Designing a nanobody against ribonuclease Y

The target was ribonuclease Y from the Terrabacteria group, possibly a single domain of it: MERIAAIAESELFTRCLSGIEAAEVDRVFCRHGLPHLLDVARIAWILNLERGCGLRRDVVYAAALLHDIGRAAQYQTGEPHDEAGTRVAVEVLDALPEPLRFSGTDRAAILYAVGGHRGALAGREGDAHEGPATADVLARLIKEADGRSRACFSCAARDACYWSEERKNLSMDI

The starting nanobody, numbered sequentially along its chain, was: DVQLQESGGGLVQAGGSLRLSCAASGSLLKYSLVGWWRQAPGKEREFVARISRTGSILLADSVKGRFTISIDSAENTLALQMNRLKPEDTAVYYCFAFRDDTYWGQGTQVTVSS

A model of the two together, with the target as the first chain:
């Protein structure tokens, strides 16, 4: 978890996170600040444990913390957040102190989870590693955890939300 | 679901003008950050202009003073007025709308001949 503390304290991450929180001050729908990112990390970790996926905690938490970081740019110009997020995530991960950098395989998995197709390309540019099963499992857990993090059962904006009633989390089950 | 449809592209000589339009379904333009990006051949997408939900306008430096962005609420259309066009403005222009996700149109070609 020392790697996770370094990500959370990094200049670029904190600047982007502050930008997201500022853009969302009056947002009535689900917000993407630190509480959201931590919910995604914890839910993904629970799912990883319950399903025996074997993912490491720092990999799961890194992917969760970084998965929405591109929204800072998106709020400014509408840039797709997976493209912006991949760019920011590469810079954050590569700026970590050398003893705290992820392996090429883990870096590629994190970037794939953040940016999908774009993240996979960025992961390959630094290291020629292919870990399709691990990267795919991580990305699926982050995506599922992201969706399940929404507390629709207590949301004041539920009726105005663009999610269908079928898609919404209308009971507390995680 | 959201649909965006661009129109108004074409071929124009340098110094000329074009007006792009983007038709949106539902009330998307009223409640979204909306705007335009463009992509020239072999280059990455480039921001052009947007209007925030509160009406604040942002233009890329490369088009400031030449392009104007506006919304026609009655027709639910987003417009980009492009004046004093230059060959470097040649690109596919994409309209976008962002509320919770970003929605893109299919693009319209603008070609500026010298």
């Amino acid at each position: 978890m020392e790697r996770i503390a370094a990500i959370a304290e990094s200049e670029l991450f904190t600047r982007c996170l502050s930008g997201i929180e500022a853009a969302e001050v009056d947002r009535v729908f689900c917000r993407h600040g630190l509480p959201h990112l931590l919910d995604v990390a914890r839910i993904a970790w629970i799912l990883n444990l319950e399903r025996g996926c074997g993912l490491r905690r720092d990999v799961v938490y890194a992917a969760a913390l970084l998965h929405d970081i591109g929204r800072a740019a998106q709020y400014q110009t509408g840039e797709p957040h997976d493209e912006a997020g991949t760019r920011v995530a590469v810079e954050v991960l590569d700026a970590l102190p050398e003893p705290l950098r992820f392996s090429g395989t883990d870096r590629a998995a994190i970037l794939y989870a953040v940016g999908g197709h774009r993240g996979a390309l960025a992961g390959r540019e630094g290291d020629a590693h292919e870990g399709p099963a691990t990267a795919d499992v991580l990305a699926r857990l982050i995506k599922e955890a992201d969706g399940r993090s929404r507390a629709c059962f207590s949301c004041a904006a539920r009726d105005a939300c663009y999610w269908s009633e079928e898609r919404k989390n209308l009971s507390m089950d995680i | 679901d959201v649909q965006l449809q661009e129109s108004g592209g074409g071929l124009v000589q340098a110094g000329g003008s074009l007006r792009l339009s983007c038709a949106a379904s539902g009330s998307l333009l009223k409640y979204s950050l909306v705007g335009w990006w463009r992509q020239a051949p072999g280059k990455e997408r480039e921001f052009v202009a947007r209007i925030s939900r509160t009406g604040s306008i942002l233009l890329a430096d490369s088009v400031k003073g030449r392009f104007t962005i506006s919304i026609d609420s009655a027709e639910n259309t987003l417009a980009l007025q492009m004046n004093r066009l230059k060959p470097e403005d040649t690109a596919v222009y994409y309209c976008f709308a962002f509320r919770d996700d970003t929605y893109w149109g299919q693009g319209t070609q603008v070609t500026v001949s010298s």

Every structure and every change in binding described here came from prediction, not from measurement.

We began with L58T+F96R+D100N, and of the starting baseline and this variant, the better predicted binder was the baseline. The substitutions put a polar side chain in CDR2 and made CDR3 more positive. Neither design had a reliable pose, so contacts could not explain the loss.

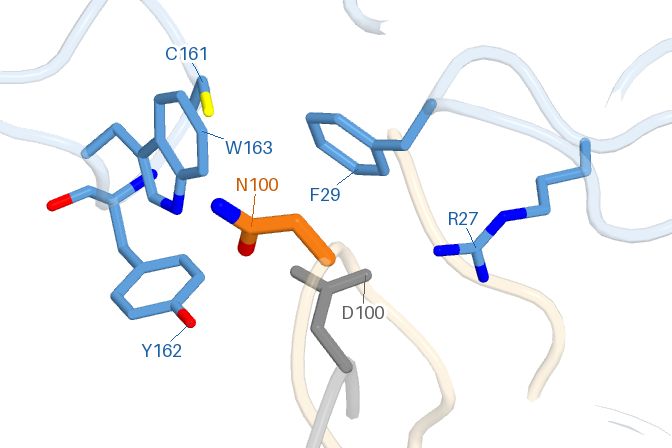
D100N near target R27, F29, C161, Y162 and W163, with the old side chain gray, the new one orange and the target blue. Throughout, dashed lines are the polar contacts of just the one model drawn; the text counts only contacts that most of the models share.

On its own, L58P gave a weaker predicted binder. Proline restricts the backbone and might have disturbed CDR2, but the pose remained uncertain.

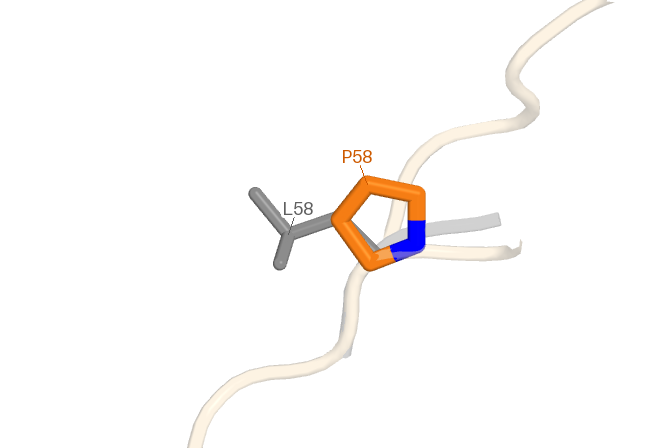
L58P, with the old binder laid onto the new pose and no target residue near enough to draw.

Given D101L, the nanobody was expected to bind about the same. Trading this CDR3 acid for a hydrophobic side chain still left it without a dependable pose.

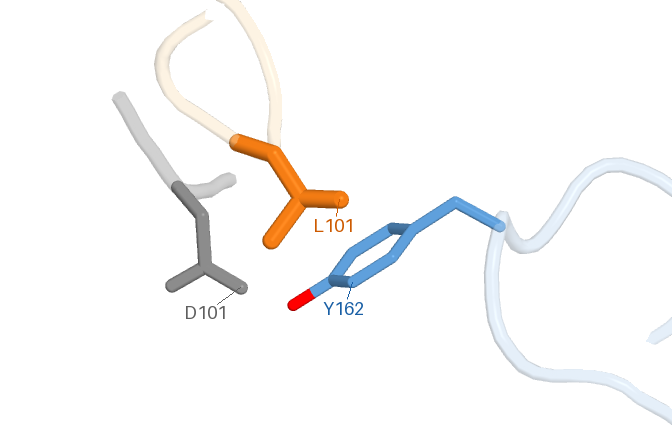
D101L beside target Y162.

With R50K+D100G+Y103F, the modelled binding became looser. This variant shortened a basic side chain in CDR2 and took an acid and a hydroxyl from CDR3. With the pose unresolved, we could not single out a cause.

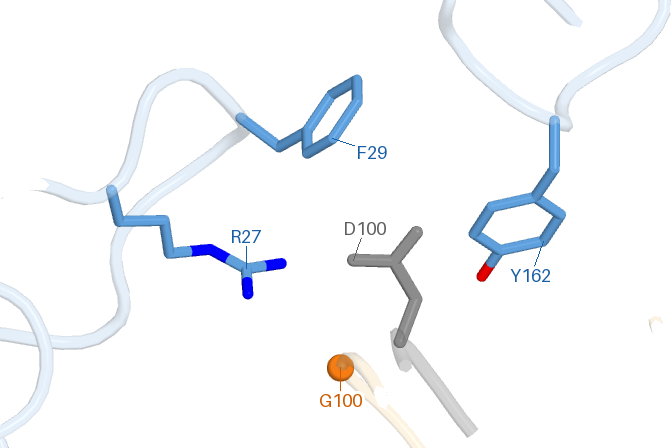
D100G near target R27, F29 and Y162.

Between the baseline and R99E, the prediction favored the variant, which became the new baseline. A credible pose now appeared. The new glutamate in CDR3 formed a salt bridge and a backbone hydrogen bond with target R27 and rested against target F29. Next door, the binder's D100 paired with target R27, R71 and R150. The old arginine had probably been repelled by this positive patch, which an acid could complement.

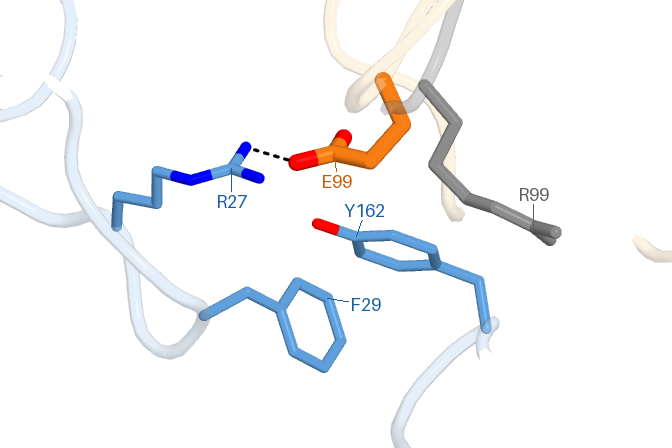
R99E with target R27, F29 and Y162.

L58I+E99D+D100E was predicted to be about as effective as the baseline, and was not kept. The shorter acid at 99 held its salt bridge to target R27 but moved its packing from target F29 to Y162, to which it also hydrogen-bonded. The longer acid at 100 still paired with target R27 and R150, but lost the R71 salt bridge and the Y162 hydrogen bond. Position 58 only grazed the target either way. Charge seemed to matter more than exact length, though gains and losses might have cancelled.

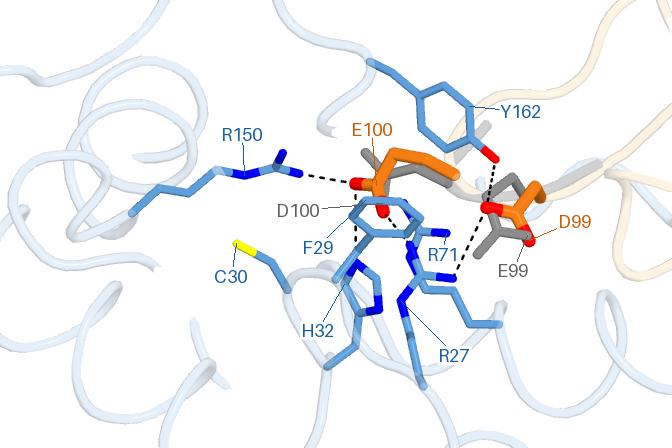
E99D and D100E among target R27, F29, C30, H32, R71, R150 and Y162.

If given S32Y, the binder was predicted to bind worse. This CDR1 serine had made no lasting contact with the target, and with tyrosine the pose became uncertain. The ring may have been hard to accommodate in this version of the binder.

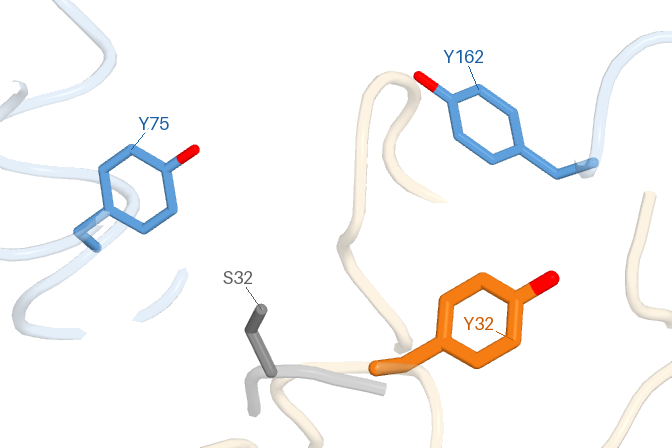
S32Y near target Y75 and Y162.

With L33F in place, the computed grip on the target loosened. The CDR1 leucine had lain against Y75 and T77 on a target helix, and phenylalanine left no reliable pose. A rigid ring was plausibly too bulky there.

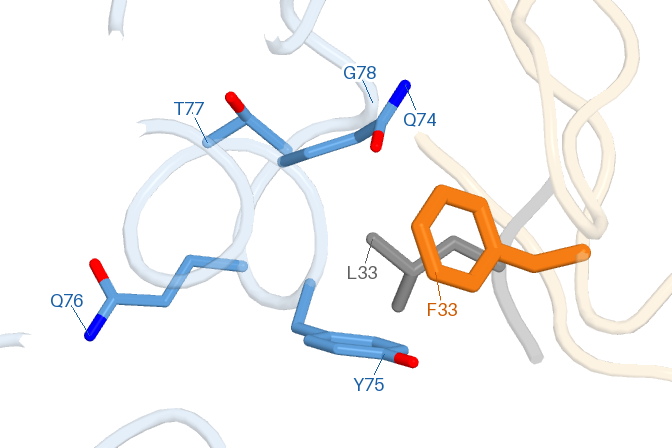
L33F beside target Q74, Y75, Q76, T77 and G78.

Of the baseline and F96T, the baseline was the better predicted binder. The phenylalanine at the base of CDR3 had covered target T77 and G78, and threonine gave no trustworthy pose. Glycine leaves its backbone exposed to a broad, flat ring, a fit that a small polar side chain probably could not reproduce.

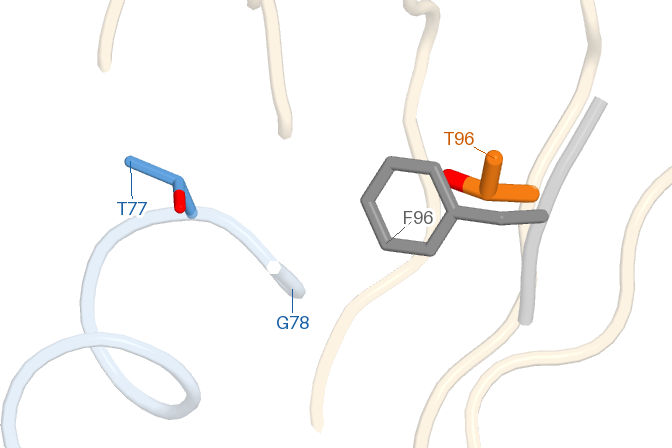
F96T with target T77 and G78.

L33G came out as an equally effective binder in the prediction, so leucine stayed. Glycine gave up the packing on target Y75 and T77, and the binder's D100 lost its salt bridge to target R27. However, the binder's Y31 now met target V28 and F29, and its F98 reached target G78. Those new contacts may have made up the difference.

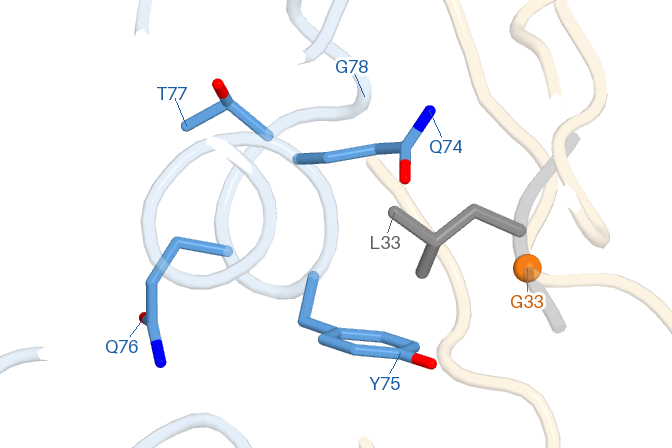
L33G beside target Q74, Y75, Q76, T77 and G78.

Given F98Q, the nanobody was expected to bind much as before, and the baseline stood. This CDR3 phenylalanine had leaned on target Q74 and Y75, whereas glutamine leaned on Q74 and G78. An aromatic ring was apparently dispensable here.

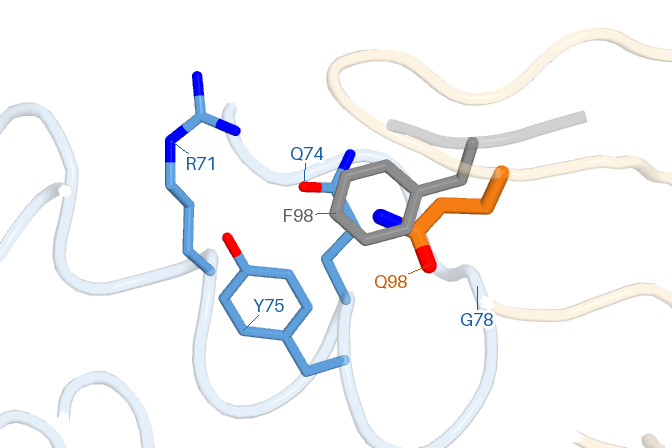
F98Q with target R71, Q74, Y75 and G78.

Once F98M was introduced, the modelled binding became far tighter, and this variant took over as the baseline. Methionine touched the same target residues as phenylalanine, Q74 and Y75. Meanwhile the binder's D100 gained a backbone hydrogen bond to target Q74 and lost its salt bridge to R27. Flexible like glutamine but nonpolar like phenylalanine, methionine may have settled more snugly against the helix, although the contacts alone did not account for so large a gain.

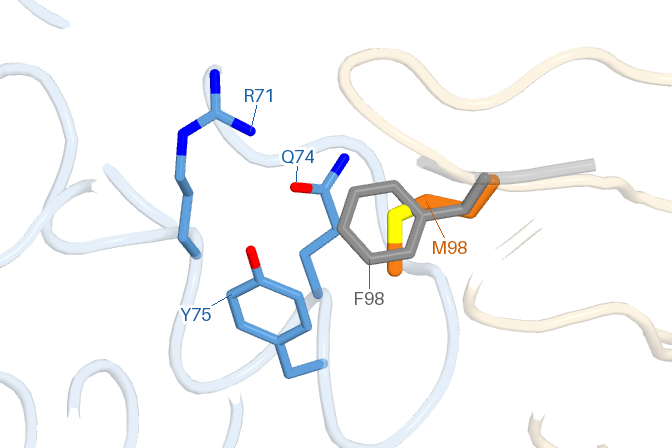
F98M with target R71, Q74 and Y75.

Between the baseline and F96Q+D100S+D101Y, the prediction favored the baseline by a wide margin, and the variant had no credible pose. It removed the ring over target T77 and G78, along with the acid that paired with target R71 and R150. It also placed a tyrosine where D101 had only brushed target Q74 and H81. The first two losses were the likelier causes, but their effects could not be separated.

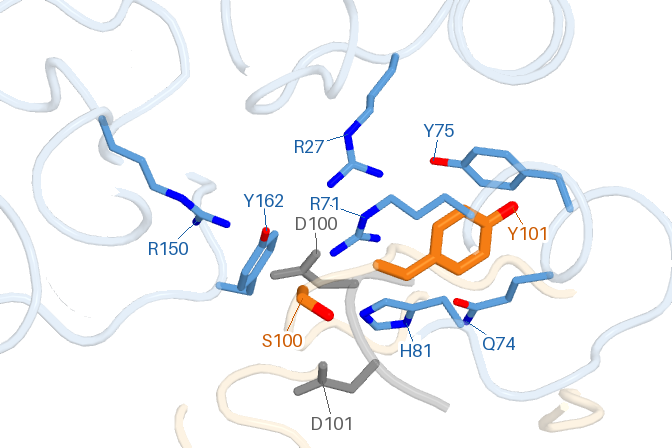
D100S and D101Y among target R27, R71, Q74, Y75, H81, R150 and Y162.

L33V made for a weaker predicted binder. Valine still touched target Y75, as leucine had, and the binder's S32 now did so too, so no lost contact explained the result. Since glycine had been tolerated on an earlier baseline, smaller size was not an obvious answer. Valine's branching next to the backbone may have suited the loop poorly.

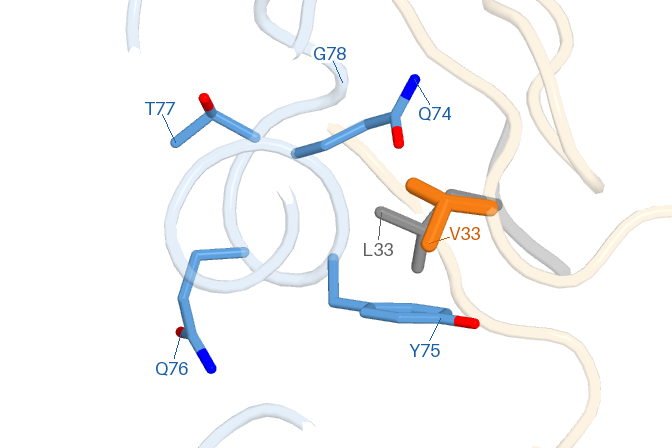
L33V beside target Q74, Y75, Q76, T77 and G78.

If given T102Y, the binder was expected to bind far worse. This CDR3 threonine had hydrogen-bonded to target Q74 and to the backbone of target G78, and with tyrosine the pose was no longer dependable. Tyrosine also carries a hydroxyl, but much farther out, so it probably missed those partners and crowded the site.

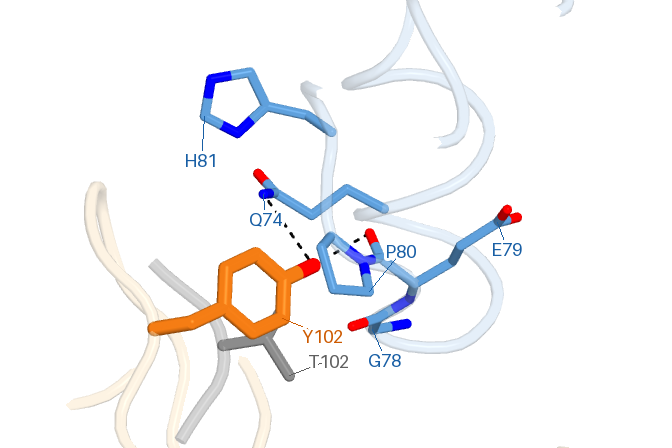
T102Y among target Q74, G78, E79, P80 and H81.

With S32A, the computed binding was far looser. Serine had merely skimmed target R27, and alanine made no persistent contact. The binder's D100 lost its backbone hydrogen bond to target Q74 but gained a hydrogen bond to target H32, while the binder's Y31 and E99 picked up contacts with target F29 and R27, respectively. This reshuffling suggested an indirect effect on the loops, but did not explain the size of the drop.

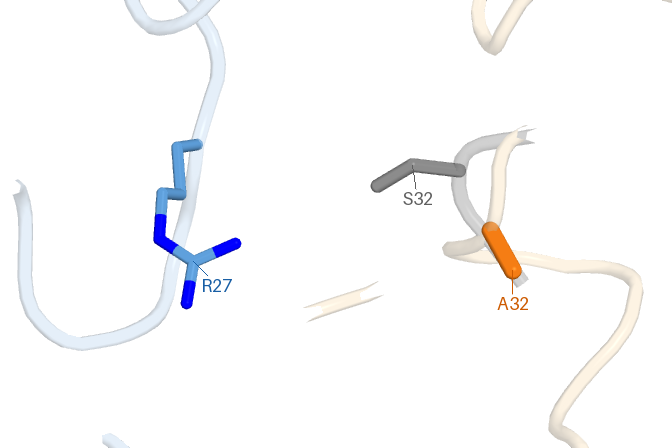
S32A near target R27.

Of the baseline and L29S+S32Y+D101E, the better predicted binder was the variant, and it became the baseline. Tyrosine 32 now packed against target Y75, a natural pairing of aromatic rings. Position 29 in CDR1 stayed clear of the target, and position 101 still only brushed target Q74 and H81. The binder's L33 regained target T77, and its D100 regained the salt bridge to target R27. S32Y alone had lowered predicted binding earlier, so its effect may have depended on M98 or on the accompanying substitutions. None of the three could take sole credit.

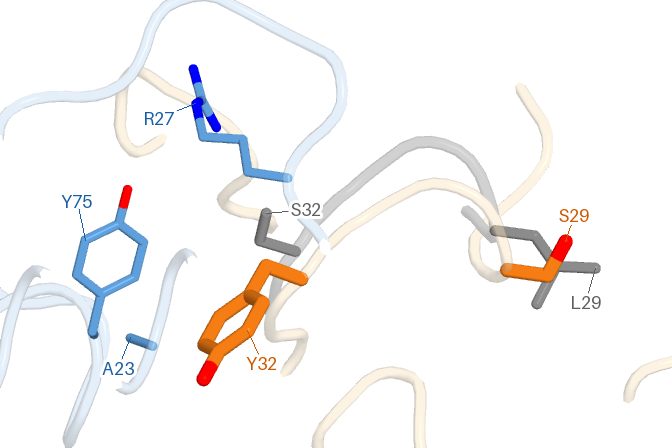
S32Y and L29S near target A23, R27 and Y75.

That design was the best overall. It carried L29S+S32Y+F98M+R99E+D101E, had a confidently modelled interface, and was predicted to bind far better than the start.

Its sequence was: DVQLQESGGGLVQAGGSLRLSCAASGSLSKYYLVGWWRQAPGKEREFVARISRTGSILLADSVKGRFTISIDSAENTLALQMNRLKPEDTAVYYCFAMEDETYWGQGTQVTVSS

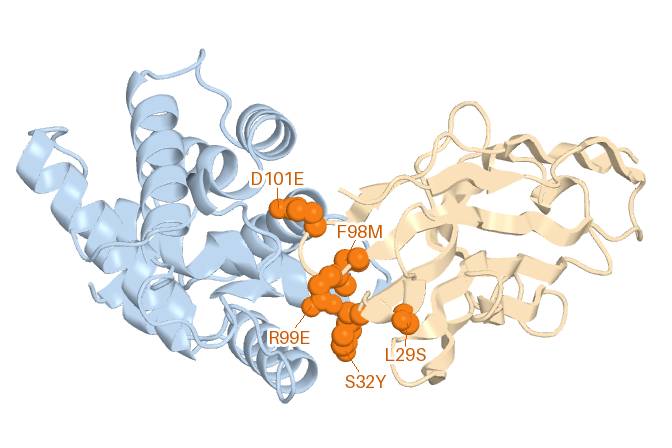
The final complex, with the target pale blue, the binder pale orange and the side chains that differ from the start as orange spheres.

So what did this target want? The predictions favored acids at binder positions 99 and 100, facing target R27, R71 and R150. Along the target stretch from Q74 to G78, they favored flexible, nonpolar methionine at 98, a phenylalanine ring at 96 and the small hydroxyl-bearing threonine at 102. Against target Y75 they favored leucine at 33, though glycine was tolerated, and tyrosine at 32 only in the company of the other final substitutions.

Unchanged binder residues, never tested singly, completed the modelled interface. R50 in CDR2 hydrogen-bonded to the backbone of target Q76. In the framework, W37 hydrogen-bonded to the backbone of target T77 and lay against E79, F47 and W104 covered target T77 and P80, respectively, and R45 paired with target E83.

The predictions argued against arginine at 99, polar replacements at 96, tyrosine at 102, phenylalanine or valine at 33, and alanine at 32. They also disfavored removing the acid at 100, though that was only tried alongside other substitutions. Above all, they favored a binder that met the arginine patch with negative charge and fitted closely against the nearby helix.